User: The target is autophagy protein ATG5 UblB domain-containing protein, from Paramecium.

Target sequence: MDDLSTIVEPISTLQKITFGEKFAEYQVLRCNHPGFLPLIIQIEALITGGCQMWFKMYLHQEILVGHLRDFLRKMLQNRFANIAQYKDNIALVVSDFIIIKFDVPLNEIYQKKAEKDGWLYITIAYDYQK

Starting antibody Fv, numbered sequentially along each chain: VH: EVQLVESGGGLVQPGKSLKLSCEASGFTFSSSNMHWVRQAPGRGLESVAYIFFNGISTKYADAVKGRFTVSRDNAKNLLFLQMNILKSEDTAMYYCARLRINKQYWGQGTMVTVSS VL: DIQMTQSPSSLPASLGDRVTINCQASQDIDKYLNWYQQKPGKAPKLLIYYASRLADGVPSRFSGSGSGRDSSFTISSLESEDIGSYYCQQVEDLPLTFGPGTKLEIK

Structure prediction before any mutation:
């Protein structure tokens, strides 16, 4: 259930992907891989030390949010030197709020916060309070 | 330096239309969810409209649904608010804002006065 | 839309006082609540987010607490620069909604 052996694809130009293209991709995923949810992960430029980055991920709906957080921290640690200095201050943001419930299935967040195109958009951001 | 600069406010008669603009700089506008927030003179803050970073989703306060339309041009770093069928109760300072909780940006506002 | 209320609407207080402002939501918003300070002629300033976390650069005399439908905001010892209006805002669901505000004044 917490196996994140899924597709992680960088997206260089997210704003060119139309609603119709994202919705069609979601519908194909839903048909071919029941129970998997499409996510787009944005990484703020402060954390990368340069350019804002985007990734696609396809994760099983029962994955715990805490497992996703831990996977993202590990995946980014070796990719970006700045991650090591920020790791305790990294937050997952959906819309305008920080995710604080980590012992819940991803589907609980998805059902409330996925966009009309069927995708859940999560930002990895610096939390200035920590 | 982050800047949000609203424009397009002014005096307008009830029933008429007005279009507000907000020009953003100093941050990645095309990846930011954006808000319009207003404040009537001597009154409290009121959310007006929300738009997702790529424009696929919008939300409106009940008071403005069907009359106001939020839109964006990510290539030009512009946020818009089309206000139709204006009423005296729409008189307010209108702010353009990025309200992502880890770092918020607010403009200085543009004043809209709806009066005969 | 989630409706927010605040009490009191106006709060006269003396320097050094402990000041408390209450906020109530029309439904359970967990801890997804912000507090803002607004000075006349200025844009609002975020003070507290997630009900109790201080925003960057905010003095420790400000604090917040609560969950569910009920939240409160406290200034432990009022200073002259704290005069202004204070707003709660729910951030559980769109559209985001503000409380009607509390005007804090020197009595």

Model: All structures and binding changes here come from computer prediction, not laboratory measurement.

User: The first trial combines heavy S31→K, S57→D and I101→R with light L96→E. What happens?

Model: The set is predicted to impair binding severely. No reliable pose emerges, so the new contacts are unknown. Originally, heavy I101 in CDR-H3 rests against target D96, F97 and I98, and heavy S31 in CDR-H1 hydrogen-bonds to target Q52. Long, charged side chains may fit poorly there, but four simultaneous substitutions obscure the cause.

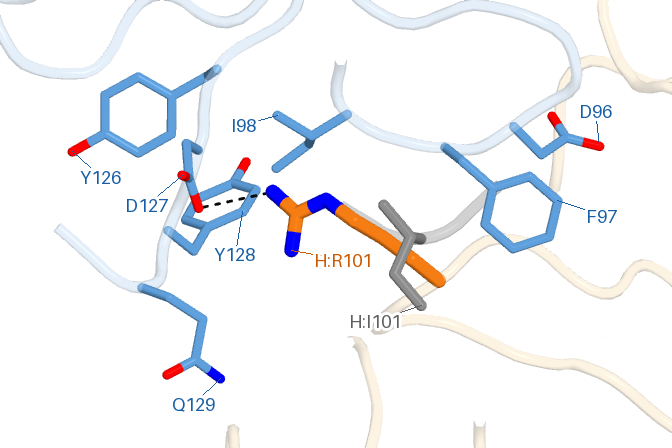
Heavy I101→R near target D96, F97 and I98, with the old side chain gray, the new orange and target residues blue. In every panel, a dashed line is a polar contact in that particular model; the text goes by what most predictions agree on, which may be fewer bonds.

User: What about heavy Y50→D and F52→P with light Y32→H and D93→N?

Model: This comes out far behind in the prediction, with no dependable pose. It removes the CDR-H2 ring of heavy F52, which lies against target E115 and Y121, and alters light Y32 in CDR-L1, which meets target F97. Lost aromatic packing is a plausible cause.

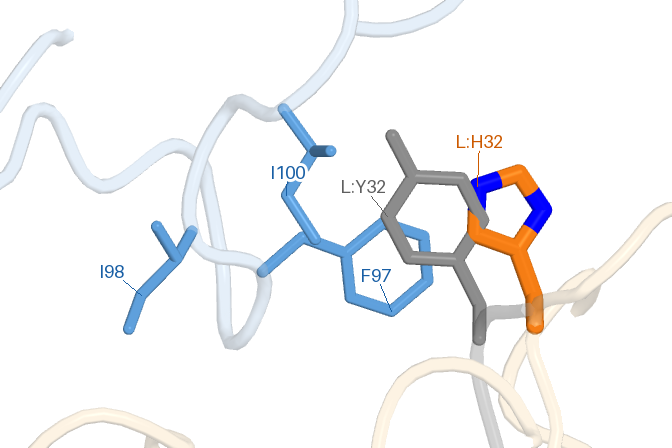
Light Y32→H near target F97, I98 and I100.

User: And heavy F52→W with light D30→E, Y49→E and D56→N?

Model: Predicted binding is about unchanged. Heavy W52 keeps target E115 and Y121, and light E30 preserves the salt bridge to target K101. The pose shifts: light framework position 49 loses target I98, D127 and Q129, and light 56 loses target Y128. A new hydrogen bond from heavy N33 to target D96 may partly compensate. The starting design remains the incumbent.

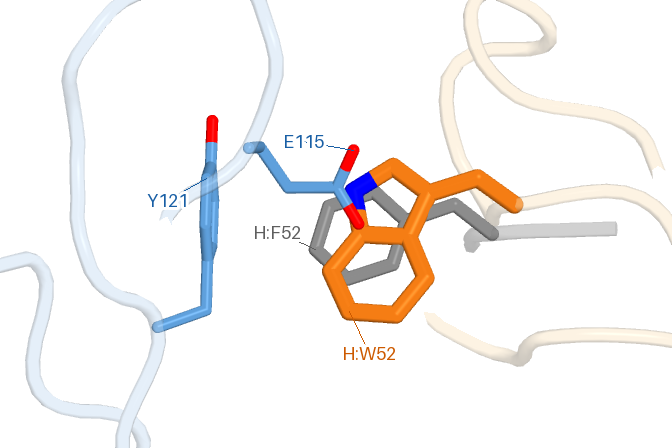
Heavy F52→W beside target E115 and Y121.

User: How does heavy I101→V do alone?

Model: It comes out level in the prediction and is not kept. The shorter valine retains the backbone hydrogen bond to target D96 and contact with target I98, but gives up packing on target D96 and F97. Either branched hydrophobic residue seems adequate.

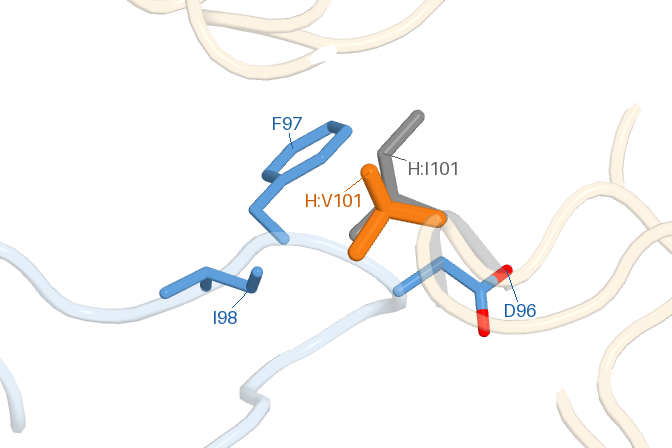
Heavy I101→V beside target D96, F97 and I98.

User: Next, heavy S31→N and F52→L with light Y32→D and A55→L?

Model: The calculation strongly disfavors them and yields no trustworthy pose. The rings that met target Y121 and F97 are both gone, as is the serine bonded to target Q52. Any of these losses could matter.

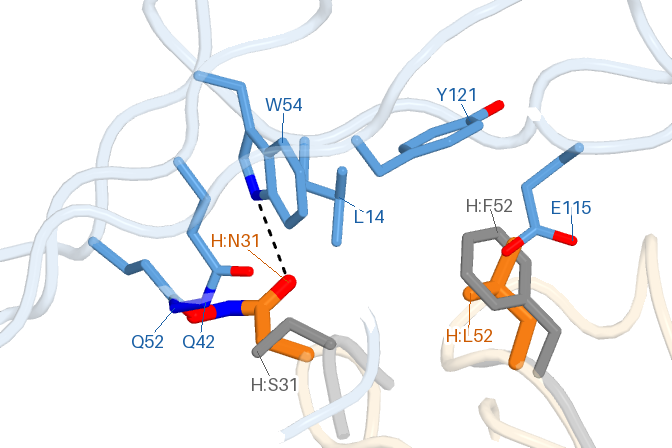
Heavy S31→N and F52→L near target Q52, W54, E115 and Y121.

User: What does heavy F52→R do by itself?

Model: It is predicted to impair binding greatly. The pose is too uncertain to read, but this single substitution shows the position is sensitive. Flexible, charged arginine probably cannot replace the ring's packing against target Y121.

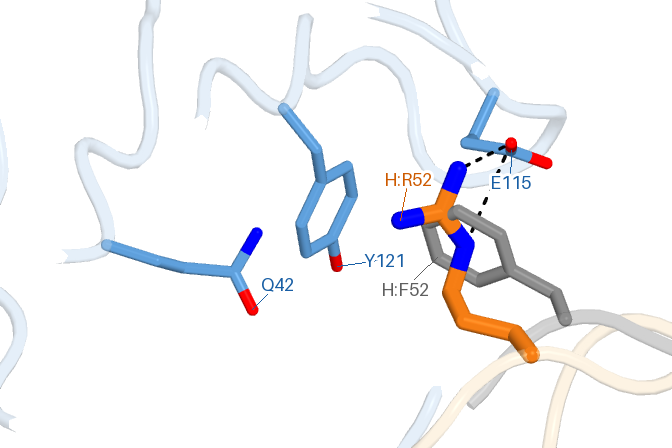
Heavy F52→R near target Q42, E115 and Y121.

User: And light K31→E?

Model: This is predicted to improve binding and becomes the incumbent. The CDR-L1 lysine has no stable target contact, whereas glutamate reaches target I100. Reversing the charge may also suit nearby target K101, although no salt bridge appears between them.

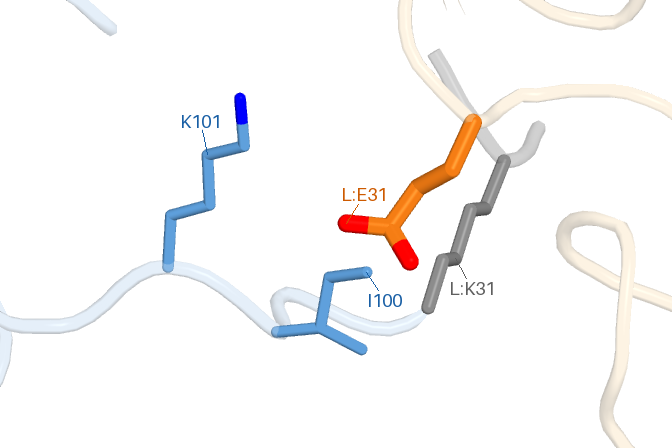
Light K31→E near target I100 and K101.

User: On that incumbent, what about heavy S31→L, N33→G and F52→L with light L96→P?

Model: The combination falls far behind in the prediction. Heavy L31 touches target Q42 and Q52 but cannot make serine's hydrogen bond. Heavy L52 keeps target E115 yet loses Y121, and light P96 in CDR-L3 loses target F97. Weaker packing on both target rings may contribute.

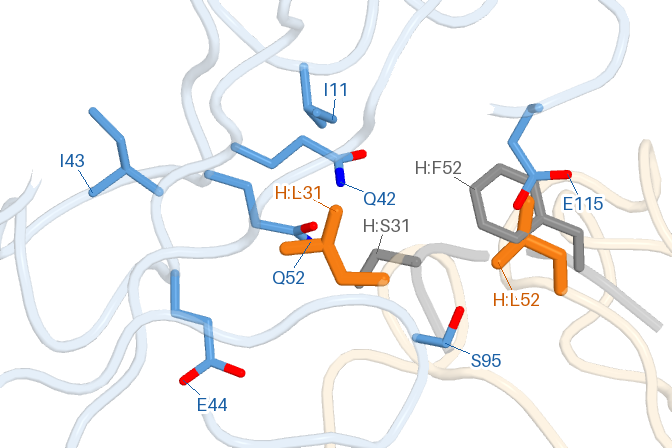
Heavy S31→L and F52→L near target Q42, Q52 and E115.

User: How about heavy S30→T, Y50→V and S57→G with light D30→E?

Model: These are heavily disfavored by the calculation, which finds no convincing pose. The three original heavy residues only graze the target, and light E30 holds its salt bridge to target K101 in an earlier trial. The contacts do not explain this drop.

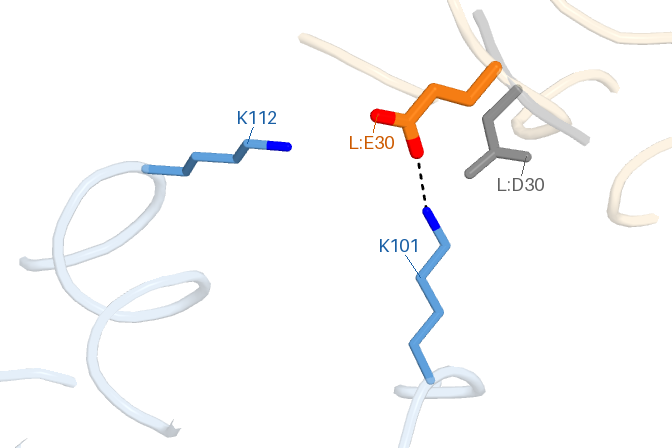
Light D30→E near target K101 and K112.

User: What if heavy F52→R and I101→V come together?

Model: The pair is predicted to impair binding sharply. Heavy R52 forms a salt bridge with target E115 but loses Y121, while heavy I56 loses target E115 and D117. Heavy V101 keeps its backbone bond to target D96. Given the separate trials, arginine is the likely cause, its salt bridge apparently a poor exchange for ring packing.

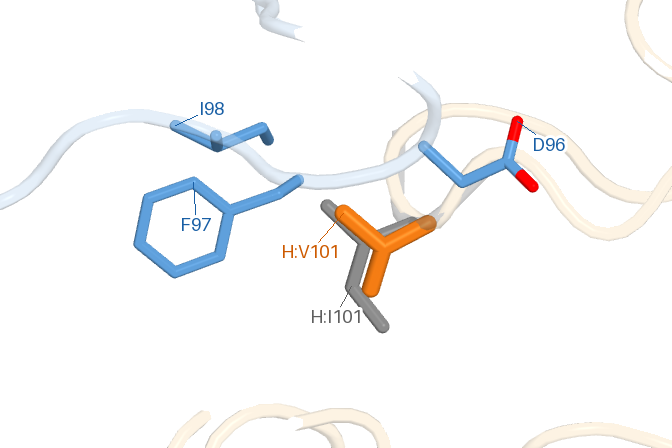
Heavy I101→V beside target D96, F97 and I98.

User: And heavy L99→M and I101→V with light Y50→L and E92→Y?

Model: This set comes out ahead in the prediction and is the new incumbent. Light L50 in CDR-L2 keeps hydrophobic contact with target I98 and I100, while the hydrogen bond to the target I98 backbone passes from light Y50 to light Y32. Light Y49 and R53 gain a hydrogen bond and a salt bridge, respectively, to target D127.

Light 92 trades a salt bridge with target K112 for a backbone bond to target K113. Heavy V101 packs against target D96, F97 and I98, and heavy M99 stays marginal. No single substitution can take the credit.

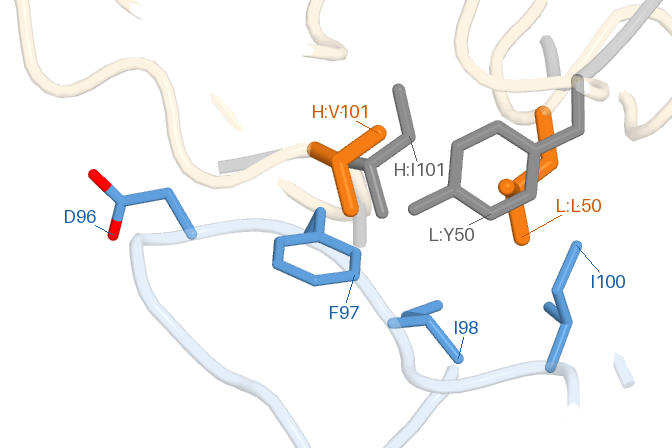
Heavy I101→V and light Y50→L beside target D96, F97, I98 and I100.

User: What comes of light Y32→F and A55→H?

Model: The calculation disfavors them. Light F32 still meets target F97 and I100 but lacks the hydroxyl that bonds to the target I98 backbone. Heavy V101 also loses target I98, and light 55 makes no lasting contact either way. A looser hold around target I98 may contribute, though neither substitution is isolated.

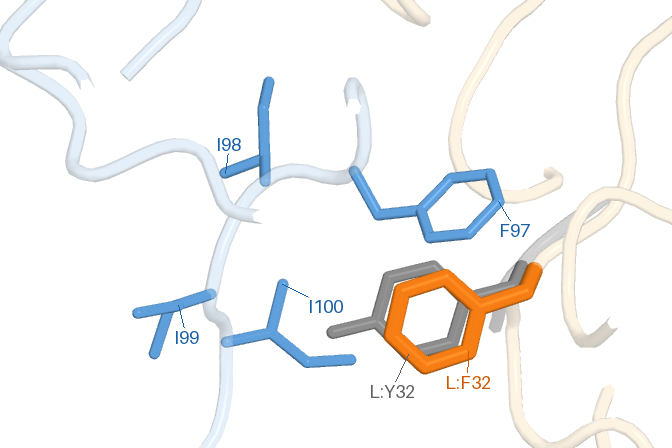
Light Y32→F beside target F97, I98 and I100.

User: And heavy Y50→N, F52→Y, I56→L and K103→V?

Model: They come out far behind in the prediction, although the contacts change too little to explain it. Heavy Y52 keeps target E115 and Y121, and heavy V103 keeps target Y128. Heavy L56 retains target F19 but loses D117, and heavy 50 loses a faint touch on target D96.

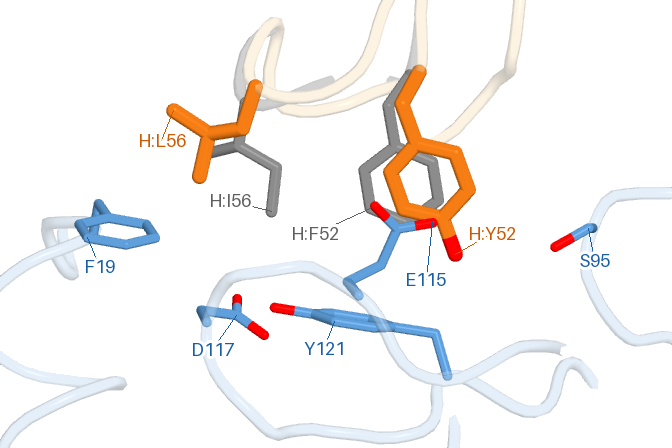
Heavy I56→L and F52→Y near target F19, E115, D117 and Y121.

User: What about heavy F52→G with light R53→P?

Model: Binding is predicted to be greatly impaired, and no credible pose results. Glycine leaves no side chain for target E115 and Y121, while proline cannot make light R53's salt bridge to target D127. Both could also disturb their loops.

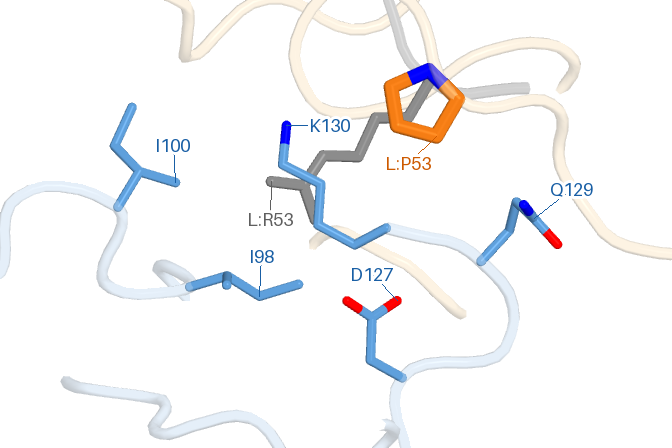
Light R53→P near target I100, D127 and Q129.

User: And heavy S31→R alone?

Model: It is disfavored by the calculation. Arginine hydrogen-bonds to target Q42 and merely rests against Q52, serine's bonding partner. Heavy V101 also loses target I98. The small serine seems the better fit.

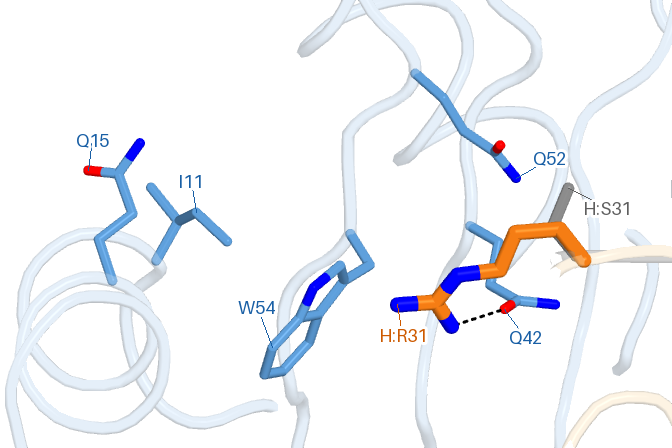
Heavy S31→R near target Q42 and Q52.

User: How do heavy S30→L and light Y32→N fare?

Model: They are predicted to improve binding and are carried forward. Heavy 30 in CDR-H1 exchanges hydrogen bonds to target Q15 for packing on helix residues I11 and S12 of the target. Heavy S31 also gains target I11, and heavy H35 recovers a hydrogen bond to target D96.

Light N32 gives up target F97 and the bond to I98, so that bond is evidently dispensable here, and light E31 loses target I100. The new hydrophobic contact may outweigh these losses, but the pair's effects cannot be separated.

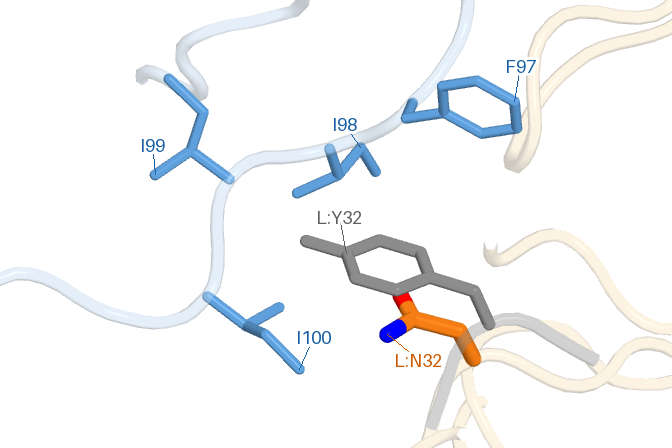
Light Y32→N near target F97, I98 and I100.

User: Which design is best overall?

Model: This last incumbent, which comes out far ahead of the start in the prediction, with a confidently modelled interface. It carries heavy S30→L, L99→M and I101→V and light K31→E, Y32→N, Y50→L and E92→Y.

Its sequence: VH: EVQLVESGGGLVQPGKSLKLSCEASGFTFLSSNMHWVRQAPGRGLESVAYIFFNGISTKYADAVKGRFTVSRDNAKNLLFLQMNILKSEDTAMYYCARMRVNKQYWGQGTMVTVSS VL: DIQMTQSPSSLPASLGDRVTINCQASQDIDENLNWYQQKPGKAPKLLIYLASRLADGVPSRFSGSGSGRDSSFTISSLESEDIGSYYCQQVYDLPLTFGPGTKLEIK

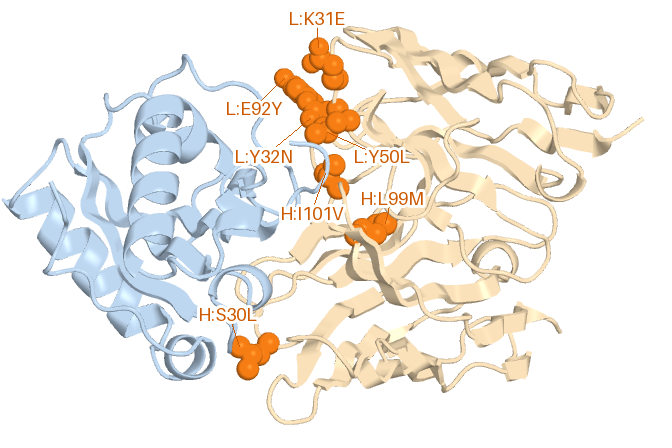
The final complex, with the target pale blue, the binder pale orange and side chains that differ from the start as orange spheres.

User: What does this target want from a binder?

Model: The predictions favor hydrophobic cover for the target loop holding F97, I98 and I100, supplied by valine or isoleucine at heavy 101 and by light L50, V91, L94 and L96. They favor phenylalanine at heavy 52 against target E115 and Y121, with tryptophan tolerated in one combination. Heavy F53 and I56 extend that packing to target L14 and F19.

Around these patches, the best design pairs heavy R100 with target E44, light R53 with target D127, and light D30 and D93 with target K101 and K113. Single substitutions support serine at heavy 31 and glutamate at light 31. Leucine at heavy 30 is favored only as part of a pair.

The calculation argues against arginine at heavy 31 or 52, and every trial with a nonaromatic residue at heavy 52 falls far behind, even when it gains a salt bridge there.